A surface that mixes charged side chains with oily ones sets a binder a difficult chemical problem: it has to cover the greasy parts without stranding polar groups away from water. The site here, mostly helices with adjoining loops, is such a surface. It belongs to an HMA domain-containing protein from Clostridia, and the binder is a nanobody.

Target: MSSEFRSWRVGGLDSNASRDHLQNSLQEMRSVNDVKVNISERAVSFSFNPEVVSENFIKHTINTLGYSVQENLTKE

Starting nanobody: QVQLVESGGGLVQAGGSLRLSCAASGSTISSKYMGWYRQAPGKQRELVAAILSGDITPYADSVKGRFTLSRDNAKNTVYLQMNSLKPEDTAVYYCNVLSSDEYWGQGTQVTVSS

A model of the two together, with the target as the first chain:
């Protein structure tokens, strides 16, 4: 079972309510784990199994929740 | 604990349409995030459509624009309308609560012939 990690800058993270909304929504996906949303960095990070859910599906999920995936922060 | 029964599959020619149903019992699904998955021969089960809070419905790239997930809370049922079907859509289709990777139903077979 493979697992991949992503960290993305996300537009629309401007309050505790937006952080909780995004974090709670992603945490409901069993195939997405270790969700962390940081409003001071305006970033989300998570792990996922790419055999079950694609990176693009997760990106689409974030977009349809009302946020914008911007910069890939996963590497230096 | 939710029991889920998928139905509506069948054999259809490419370009055709099918509507899948996922009837839930034992618990109300109106407050739950739900997903449709499919498993083709030799592949793992993949998430193709989901319904989240506010009835927001993301889709996998492979089905976006062709598949539509909807929910009927009065019937405790979710649906997957599948249009413009392709042979690549051939699979057993399952529904589940997005927070679960257990308690899968029997699924419903969709076969798309060219």
């Amino acid at each position: 079972m493979s697992s991949e990690f992503r960290s993305w800058r996300v537009g629309g993270l401007d309050s505790n309510a937006s952080r909780d909304h995004l974090q709670n929504s992603l945490q409901e996906m069993r195939s997405v784990n270790d969700v962390k949303v940081n409003i001071s960095e305006r970033a989300v990070s998570f792990s996922f199994n790419p055999e079950v859910v694609s990176e693009n599906f997760i990106k689409h999920t974030i977009n349809t929740l009302g946020y914008s995936v911007q910069e890939n922060l996963t590497k230096e | 604990q939710v029991q889920l029964v998928e139905s509506g599959g069948g054999l259809v020619q490419a370009g055709g349409s099918l509507r899948l149903s996922c009837a839930a019992s034992g618990s109300t699904i109106s407050s739950k995030y739900m997903g449709w998955y499919r498993q083709a021969p030799g592949k793992q089960r993949e998430l193709v459509a989901a319904i989240l809070s506010g009835d927001i419905t993301p889709y996998a790239d492979s089905v976006k624009g062709r598949f539509t997930l909807s929910r009927d809370n009065a019937k405790n049922t979710v649906y997957l309308q599948m249009n413009s079907l392709k042979p690549e859509d051939t699979a057993v289709y399952y529904c589940n609560v997005l927070s679960s990777d257990e308690y899968w139903g029997q699924g419903t077979q969709v076969t798309v012939s060219s």

Every structure and effect below comes from computer prediction, with nothing measured. Residues are numbered sequentially along each chain, without antibody numbering. Each step mutates the best design so far, called the incumbent.

## Step 1: S31->T/Y33->G

Problem: In the binder's CDR1, S31 makes no lasting contact, while Y33 rests against target S25 and E28. Is S31->T/Y33->G likely to hurt the interaction?

Solution: No, it is predicted to help greatly, and the variant becomes the incumbent. T31 stays free and G33 only grazes E28. Binder L52 moves from target L65 to S25 and E28, and the S53 backbone hydrogen-bonds to E28, although binder D101 loses its salt bridge to target R30. Removing the ring plausibly lets CDR2 settle around E28, but neither mutation is tested alone.

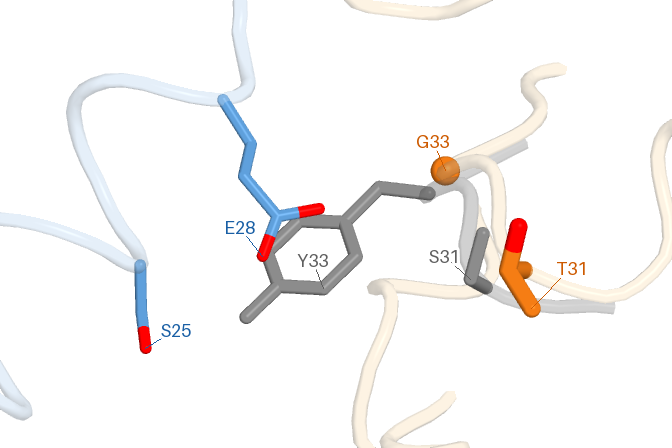
Y33->G and S31->T with target S25 and E28, showing old side chains in gray, new ones in orange and target residues in blue. The close-ups each come from a single predicted structure, whose polar contacts are dashed; the discussion ignores those that don't recur across predictions.

## Step 2: I56->F/Y59->P

Problem: In CDR2, I56 lies against target T64 and L65, and Y59 brushes F57 and H60. Does I56->F/Y59->P affect binding?

Solution: It seems to: predicted binding weakens sharply, and the incumbent stays. No reliable complex emerges, so contacts cannot explain the loss. Proline may distort the binder's strand, or the phenyl ring may fit poorly.

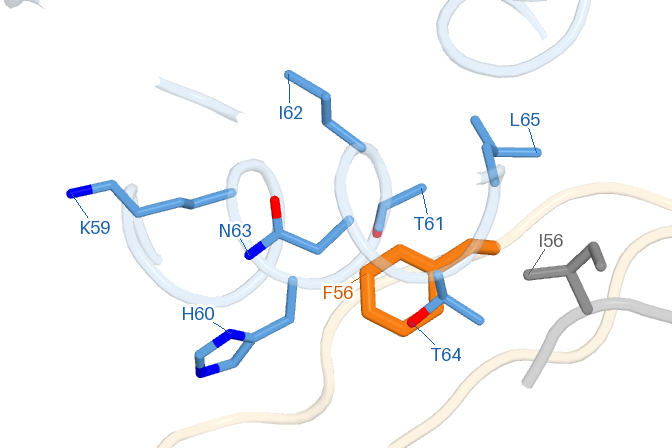
I56->F laid onto the earlier design's pose, beside the target stretch from K59 to L65.

## Step 3: L52->V

Problem: CDR2's L52 touches target S25 and E28. Which binds more strongly, L52->V or the incumbent?

Solution: Neither; they look equivalent in prediction, so leucine stays. Valine touches S25 and T61, while binder S53 trades a hydrogen bond to E28 for bonds to target H21 and S25. The exchanges seem to balance.

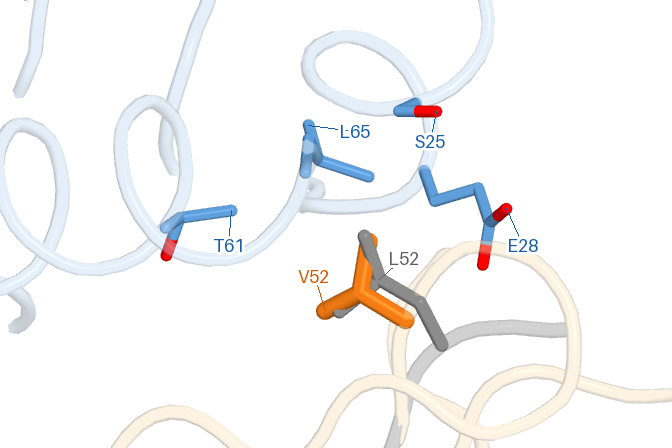
L52->V with target S25, E28, T61 and L65.

## Step 4: S53->G/I56->K

Problem: Binder S53 hydrogen-bonds to target E28 through both backbone and side chain, and I56 meets T64 and L65. Is binding preserved in S53->G/I56->K?

Solution: Yes, predicted binding is essentially preserved, and the incumbent stands. Glycine keeps the backbone bond, and lysine covers the same target residues, presumably with its hydrocarbon stem. The serine hydroxyl looks dispensable, though the returning salt bridge from binder D101 to target R30 could mask a cost.

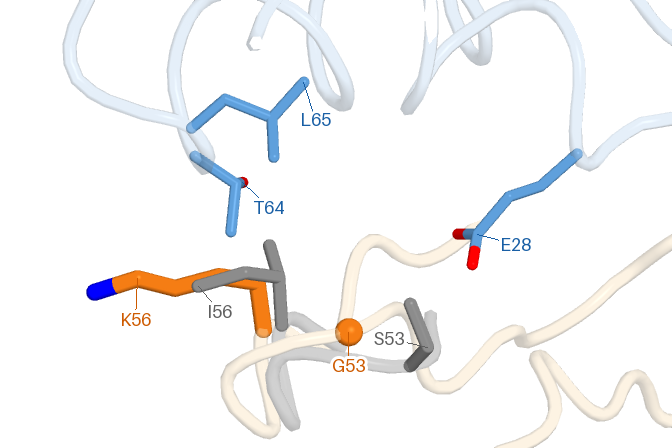
S53->G and I56->K with target E28, T64 and L65.

## Step 5: G33->R

Problem: Binder G33 makes only glancing contact with target E28. Does G33->R reduce the binder's hold?

Solution: Yes, the predicted hold is greatly reduced, and glycine stays. Arginine does form a salt bridge with E28, but the backbone hydrogen bond between binder S99 and E28 disappears, as does L52's contact with target S25. Room at this position seems to be worth more than a matching charge.

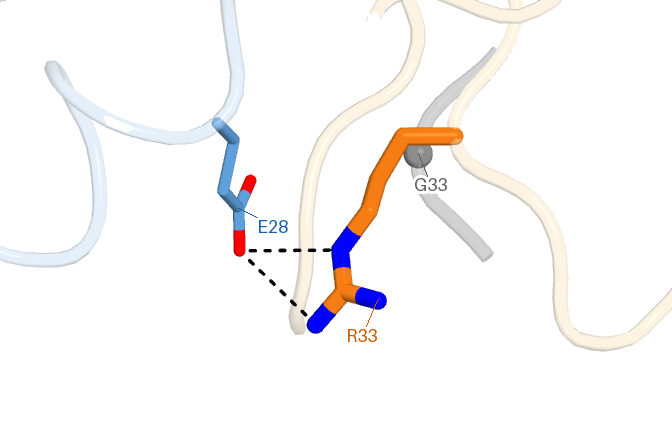
G33->R with target E28.

## Step 6: S99->V/D101->N

Problem: In CDR3, S99 makes a backbone-to-backbone hydrogen bond with target E28, and D101 skims R30. Is S99->V/D101->N harmful or helpful?

Solution: Very harmful, according to the prediction, so the pair is dropped. V99 touches E28 without the backbone bond, and N101 leans on R30. A branched valine may disturb the backbone pairing, though this step cannot separate the mutations.

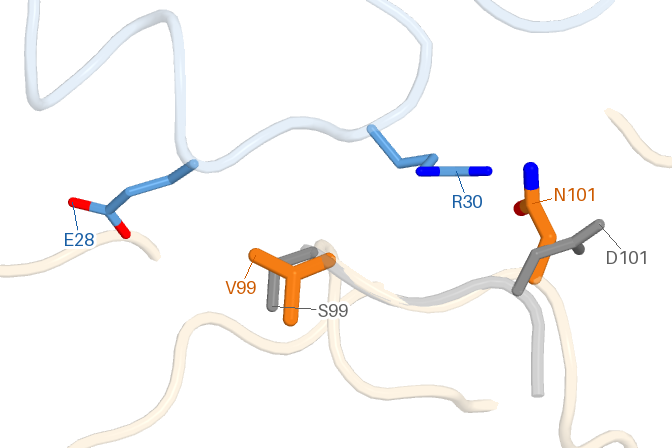
S99->V and D101->N with target E28 and R30.

## Step 7: L52->Y

Problem: Binder L52 still sits against target S25 and E28. Is L52->Y likely to hurt the interaction?

Solution: Yes, it likely does, and leucine remains. Tyrosine reaches target T61 and hydrogen-bonds to the S25 backbone. The binder's G33 backbone gains a bond to E28, but S53 loses its bonds there. Satisfying the new hydroxyl may pull CDR2 out of position.

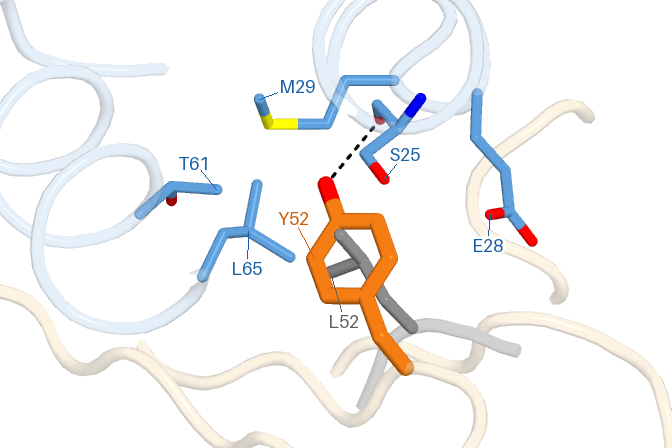
L52->Y with target S25, E28, M29, T61 and L65.

## Step 8: Y59->N/L98->F

Problem: Binder Y59 lightly touches target F57 and H60. CDR3's L98 rests on M29 and pairs backbones with R30. Does Y59->N/L98->F affect binding?

Solution: It seems to: modelled binding weakens greatly, and the incumbent holds. N59 stays peripheral, while F98 spreads over E28 and M29. Binder N96 and V97 gain hydrogen bonds to R30, but S99 loses its backbone bond to E28. The ring may shift CDR3, although the loss of Y59 could also matter.

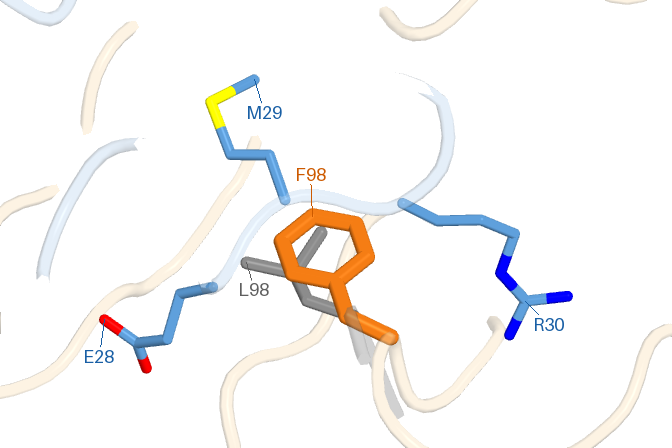
L98->F with target E28, M29 and R30.

## Step 9: G33->R/P58->L

Problem: Binder G33 borders target E28, and CDR2's P58 sits on F57 and T61. Which binds more strongly, G33->R/P58->L or the incumbent?

Solution: The incumbent, by a wide predicted margin, so it stays. The variant has no dependable docked structure. Arginine at 33 was already very costly alone, so this result says little about leucine at 58.

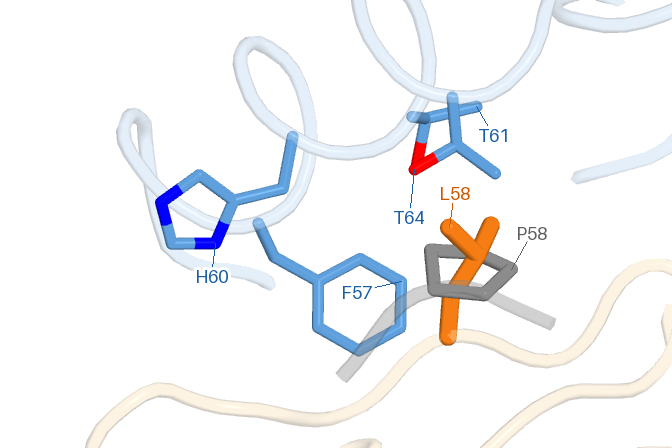
P58->L with target F57, H60, T61 and T64.

## Step 10: L98->R

Problem: Binder L98 covers target M29 while its backbone bonds to that of R30. Is binding preserved in L98->R?

Solution: No, predicted binding is reduced, and leucine is kept. Arginine hydrogen-bonds to target N33 and the backbone of Q27, M29, R30 and V32, but gives up the packing on M29. Binder L52 also leaves S25 and E28, and D61 loses its bond to target N56. The new polar contacts apparently cannot repay this rearrangement.

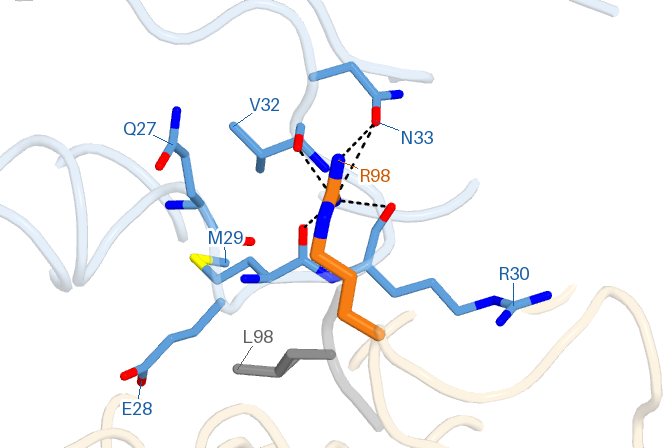
L98->R with the old binder laid onto the new pose, beside target Q27, E28, M29, R30, V32 and N33.

## Step 11: S100->E

Problem: CDR3's S100 just reaches target R30. Does S100->E reduce the binder's hold?

Solution: Yes, the computed hold is reduced, and serine stays. Glutamate hardly engages R30 despite its opposite charge. Binder D101 forms a salt bridge there instead, and L52 loses target S25. These changes do not clearly explain the decline.

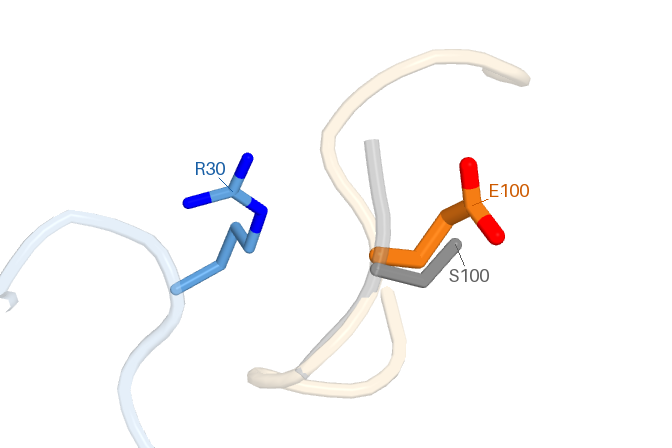
S100->E with target R30.

## Step 12: L98->Y

Problem: Binder L98 supplies a nonpolar contact with target M29 and a backbone bond to R30. Is L98->Y harmful or helpful?

Solution: Very harmful in prediction, leaving the incumbent in place. No trustworthy arrangement of the complex is found. Alongside the phenylalanine and arginine variants, this suggests that position 98 accommodates larger side chains poorly.

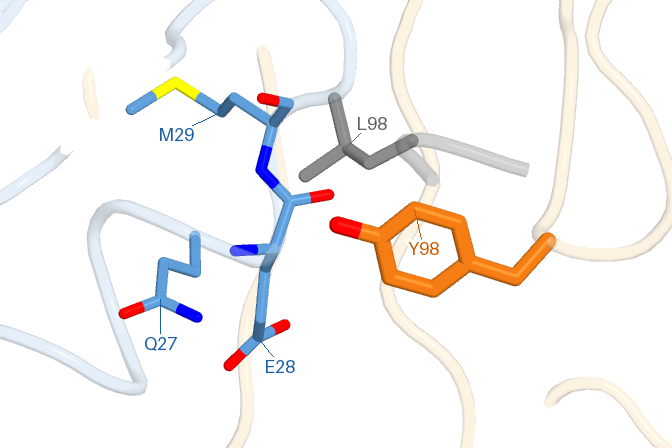
L98->Y laid onto the earlier design's pose, beside target Q27, E28 and M29.

## Step 13: G33->L/L52->M

Problem: Binder G33 grazes target E28, and L52 meets both E28 and S25. Is G33->L/L52->M likely to hurt the interaction?

Solution: Yes, it is predicted to hurt badly, and neither mutation is kept. L33 presses on E28, while M52 shifts to target M29 and T61. Binder A50 loses target F57, and S99 loses its backbone bond to E28. That bond also vanished with arginine at 33, which points to crowding there, though methionine may contribute.

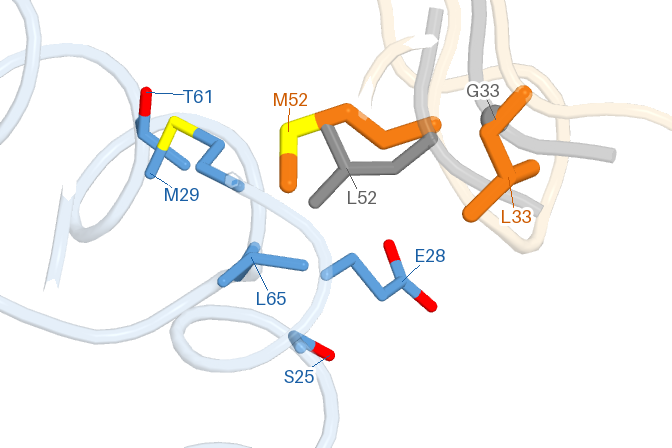
G33->L and L52->M with target S25, E28, M29, T61 and L65.

## Step 14: L52->F/I56->L

Problem: Binder L52 contacts target S25 and E28, and I56 contacts T64 and L65. Does L52->F/I56->L affect binding?

Solution: It doesn't appear to in the prediction, so the incumbent continues. F52 keeps leucine's partners and adds M29 and T61, while L56 takes over isoleucine's contacts. A ring evidently can fit at 52, which hints that tyrosine's difficulty is its hydroxyl.

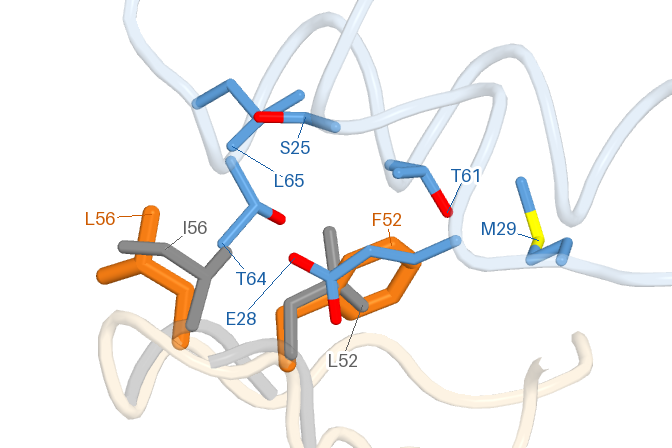
L52->F and I56->L with target S25, E28, M29, T61, T64 and L65.

## Step 15: D55->G

Problem: CDR2's D55 has no persistent contact with the target. Which binds more strongly, D55->G or the incumbent?

Solution: The variant is predicted to be stronger and becomes the incumbent. G55 makes no steady contact either, and the only addition is binder L98 touching target E28. The contacts offer little explanation. Glycine may ease the CDR2 turn, or removing a negative charge may help on the approach to E28.

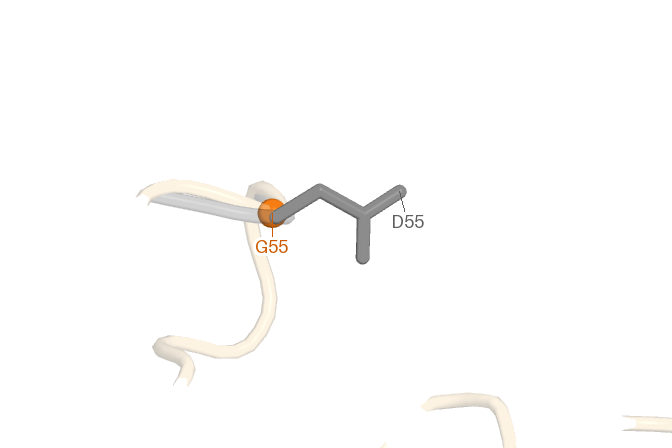
D55->G, with no target residue close enough to be drawn.

## Step 16: D101->N

Problem: Binder D101 only fringes target R30. Is binding preserved in D101->N?

Solution: Yes, modelled binding is essentially preserved, and aspartate stays. Asparagine lies against R30, so a negative charge seems unnecessary here. This also makes S99->V the likelier cause of the loss in step 6, although the incumbent has since changed.

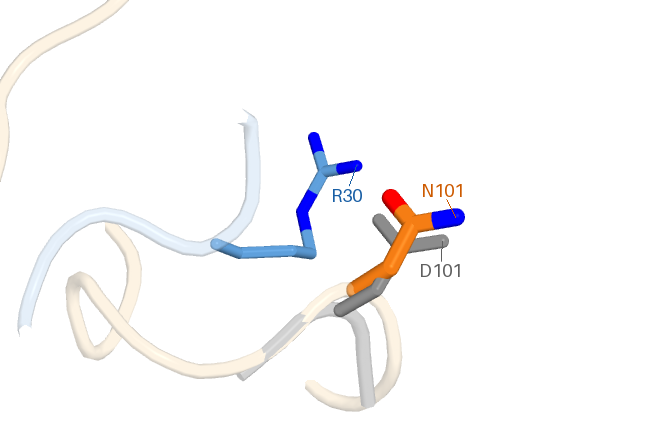
D101->N with target R30.

## Step 17: L52->Y/S100->T

Problem: Binder L52 lies on target S25 and E28, and S100 brushes R30. Does L52->Y/S100->T reduce the binder's hold?

Solution: Yes, the predicted hold is much reduced, and the pair is discarded. Y52 adds target T61, the G33 backbone bonds to E28, and T100 stays marginal. However, binder L98 comes away from E28 and M29. Tyrosine was already unfavorable alone, and threonine's branching may further disturb CDR3.

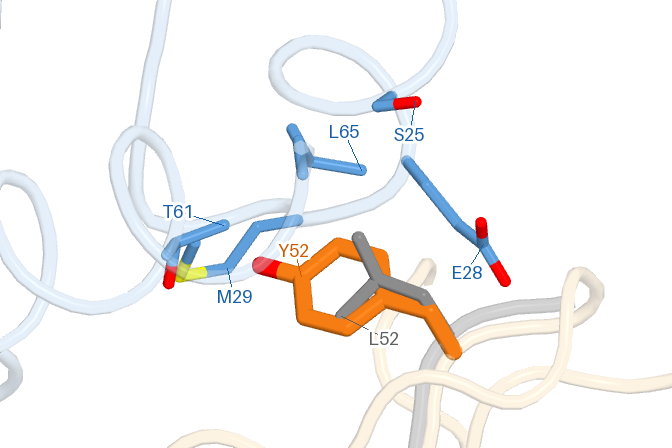
L52->Y with target S25, E28, M29, T61 and L65.

## Step 18: S99->P

Problem: Binder S99 pairs its backbone with that of target E28. Is S99->P harmful or helpful?

Solution: Very harmful, the prediction says, so serine is retained. P99 touches R30, but the backbone bond to E28 is gone, along with neighboring L98's to R30. Binder Q44 also loses its hydrogen bond to target E51. Proline has no amide hydrogen and restricts the chain, which probably breaks the pairing.

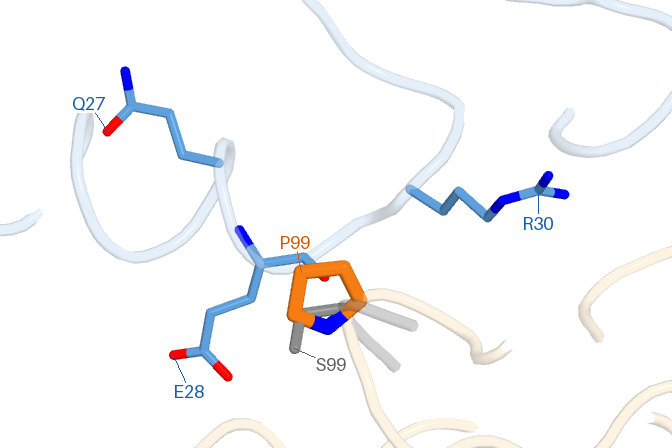
S99->P with target Q27, E28 and R30.

## Step 19: L52->F/P58->L

Problem: Binder L52 touches target S25 and E28, and P58 touches F57 and T61. Is L52->F/P58->L likely to hurt the interaction?

Solution: No, it is predicted to help, and the variant becomes the incumbent. F52 covers E28, M29 and T61, while L58 keeps proline's partners and extends to H60 and T64. The binder's G33 backbone also bonds to E28. Fuller coverage of the target helix is a plausible reason. Phenylalanine brought no gain when paired with I56->L, which hints at a role for L58, but the two may work together.

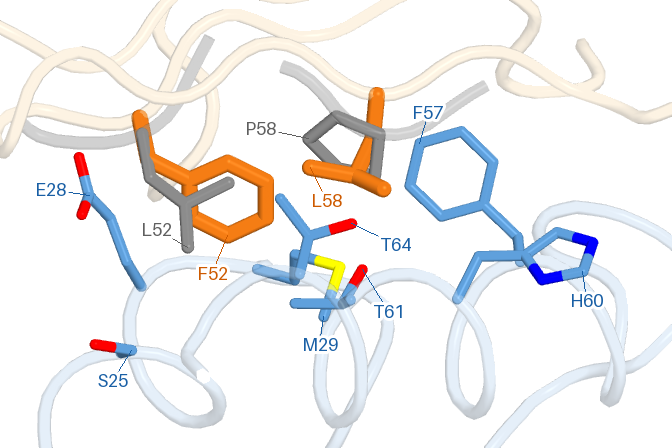
L52->F and P58->L with target S25, E28, M29, F57, H60, T61 and T64.

## What this target wants

The best design overall carries S31->T/Y33->G/L52->F/D55->G/P58->L. It has a confidently modelled interface and is predicted to bind far better than the starting nanobody.

Final nanobody: QVQLVESGGGLVQAGGSLRLSCAASGSTISTKGMGWYRQAPGKQRELVAAIFSGGITLYADSVKGRFTLSRDNAKNTVYLQMNSLKPEDTAVYYCNVLSSDEYWGQGTQVTVSS

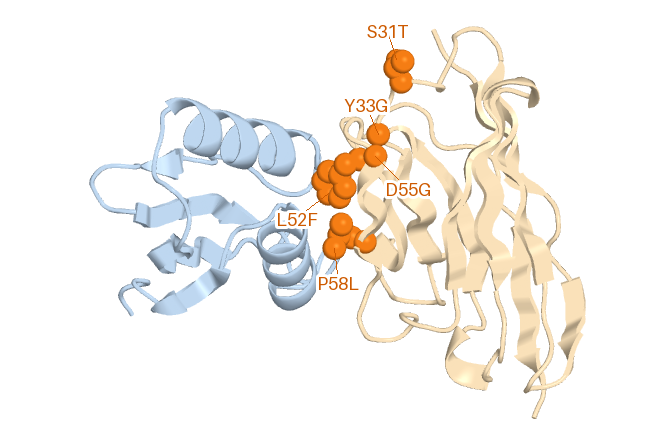
The whole final complex, with the target in pale blue, the binder in pale orange and the side chains that differ from the start as orange spheres.

The predictions favor giving target E28 room to reach the binder's backbone at positions 33, 53 and 99. That means glycine at 33, and an undisturbed CDR3 in which L98 covers target M29 and pairs backbones with R30 while S99 pairs with E28.

They also favor nonpolar coverage of the target helix bearing F57, T61, T64 and L65, supplied by binder A50, F52, I56 and L58. Position 52 tolerates valine, leucine or phenylalanine, and 56 appears to accept leucine or lysine. Glycine is preferred to aspartate at 55, just outside the interface. The binder's framework completes the contact, though none of these residues was varied: Q44 bonds to target N49 and E51, L47 pairs backbones with V52 and touches F57, D61 bonds to N56 and H60, and K64 bonds to H60.

The predictions argue against bulk at 33, aromatic rings or arginine at 98, proline and probably valine at 99, and tyrosine at 52. Charges added opposite target E28 or R30 bring no computed gain. This surface appears to reward a close fit that keeps the backbone hydrogen bonds intact.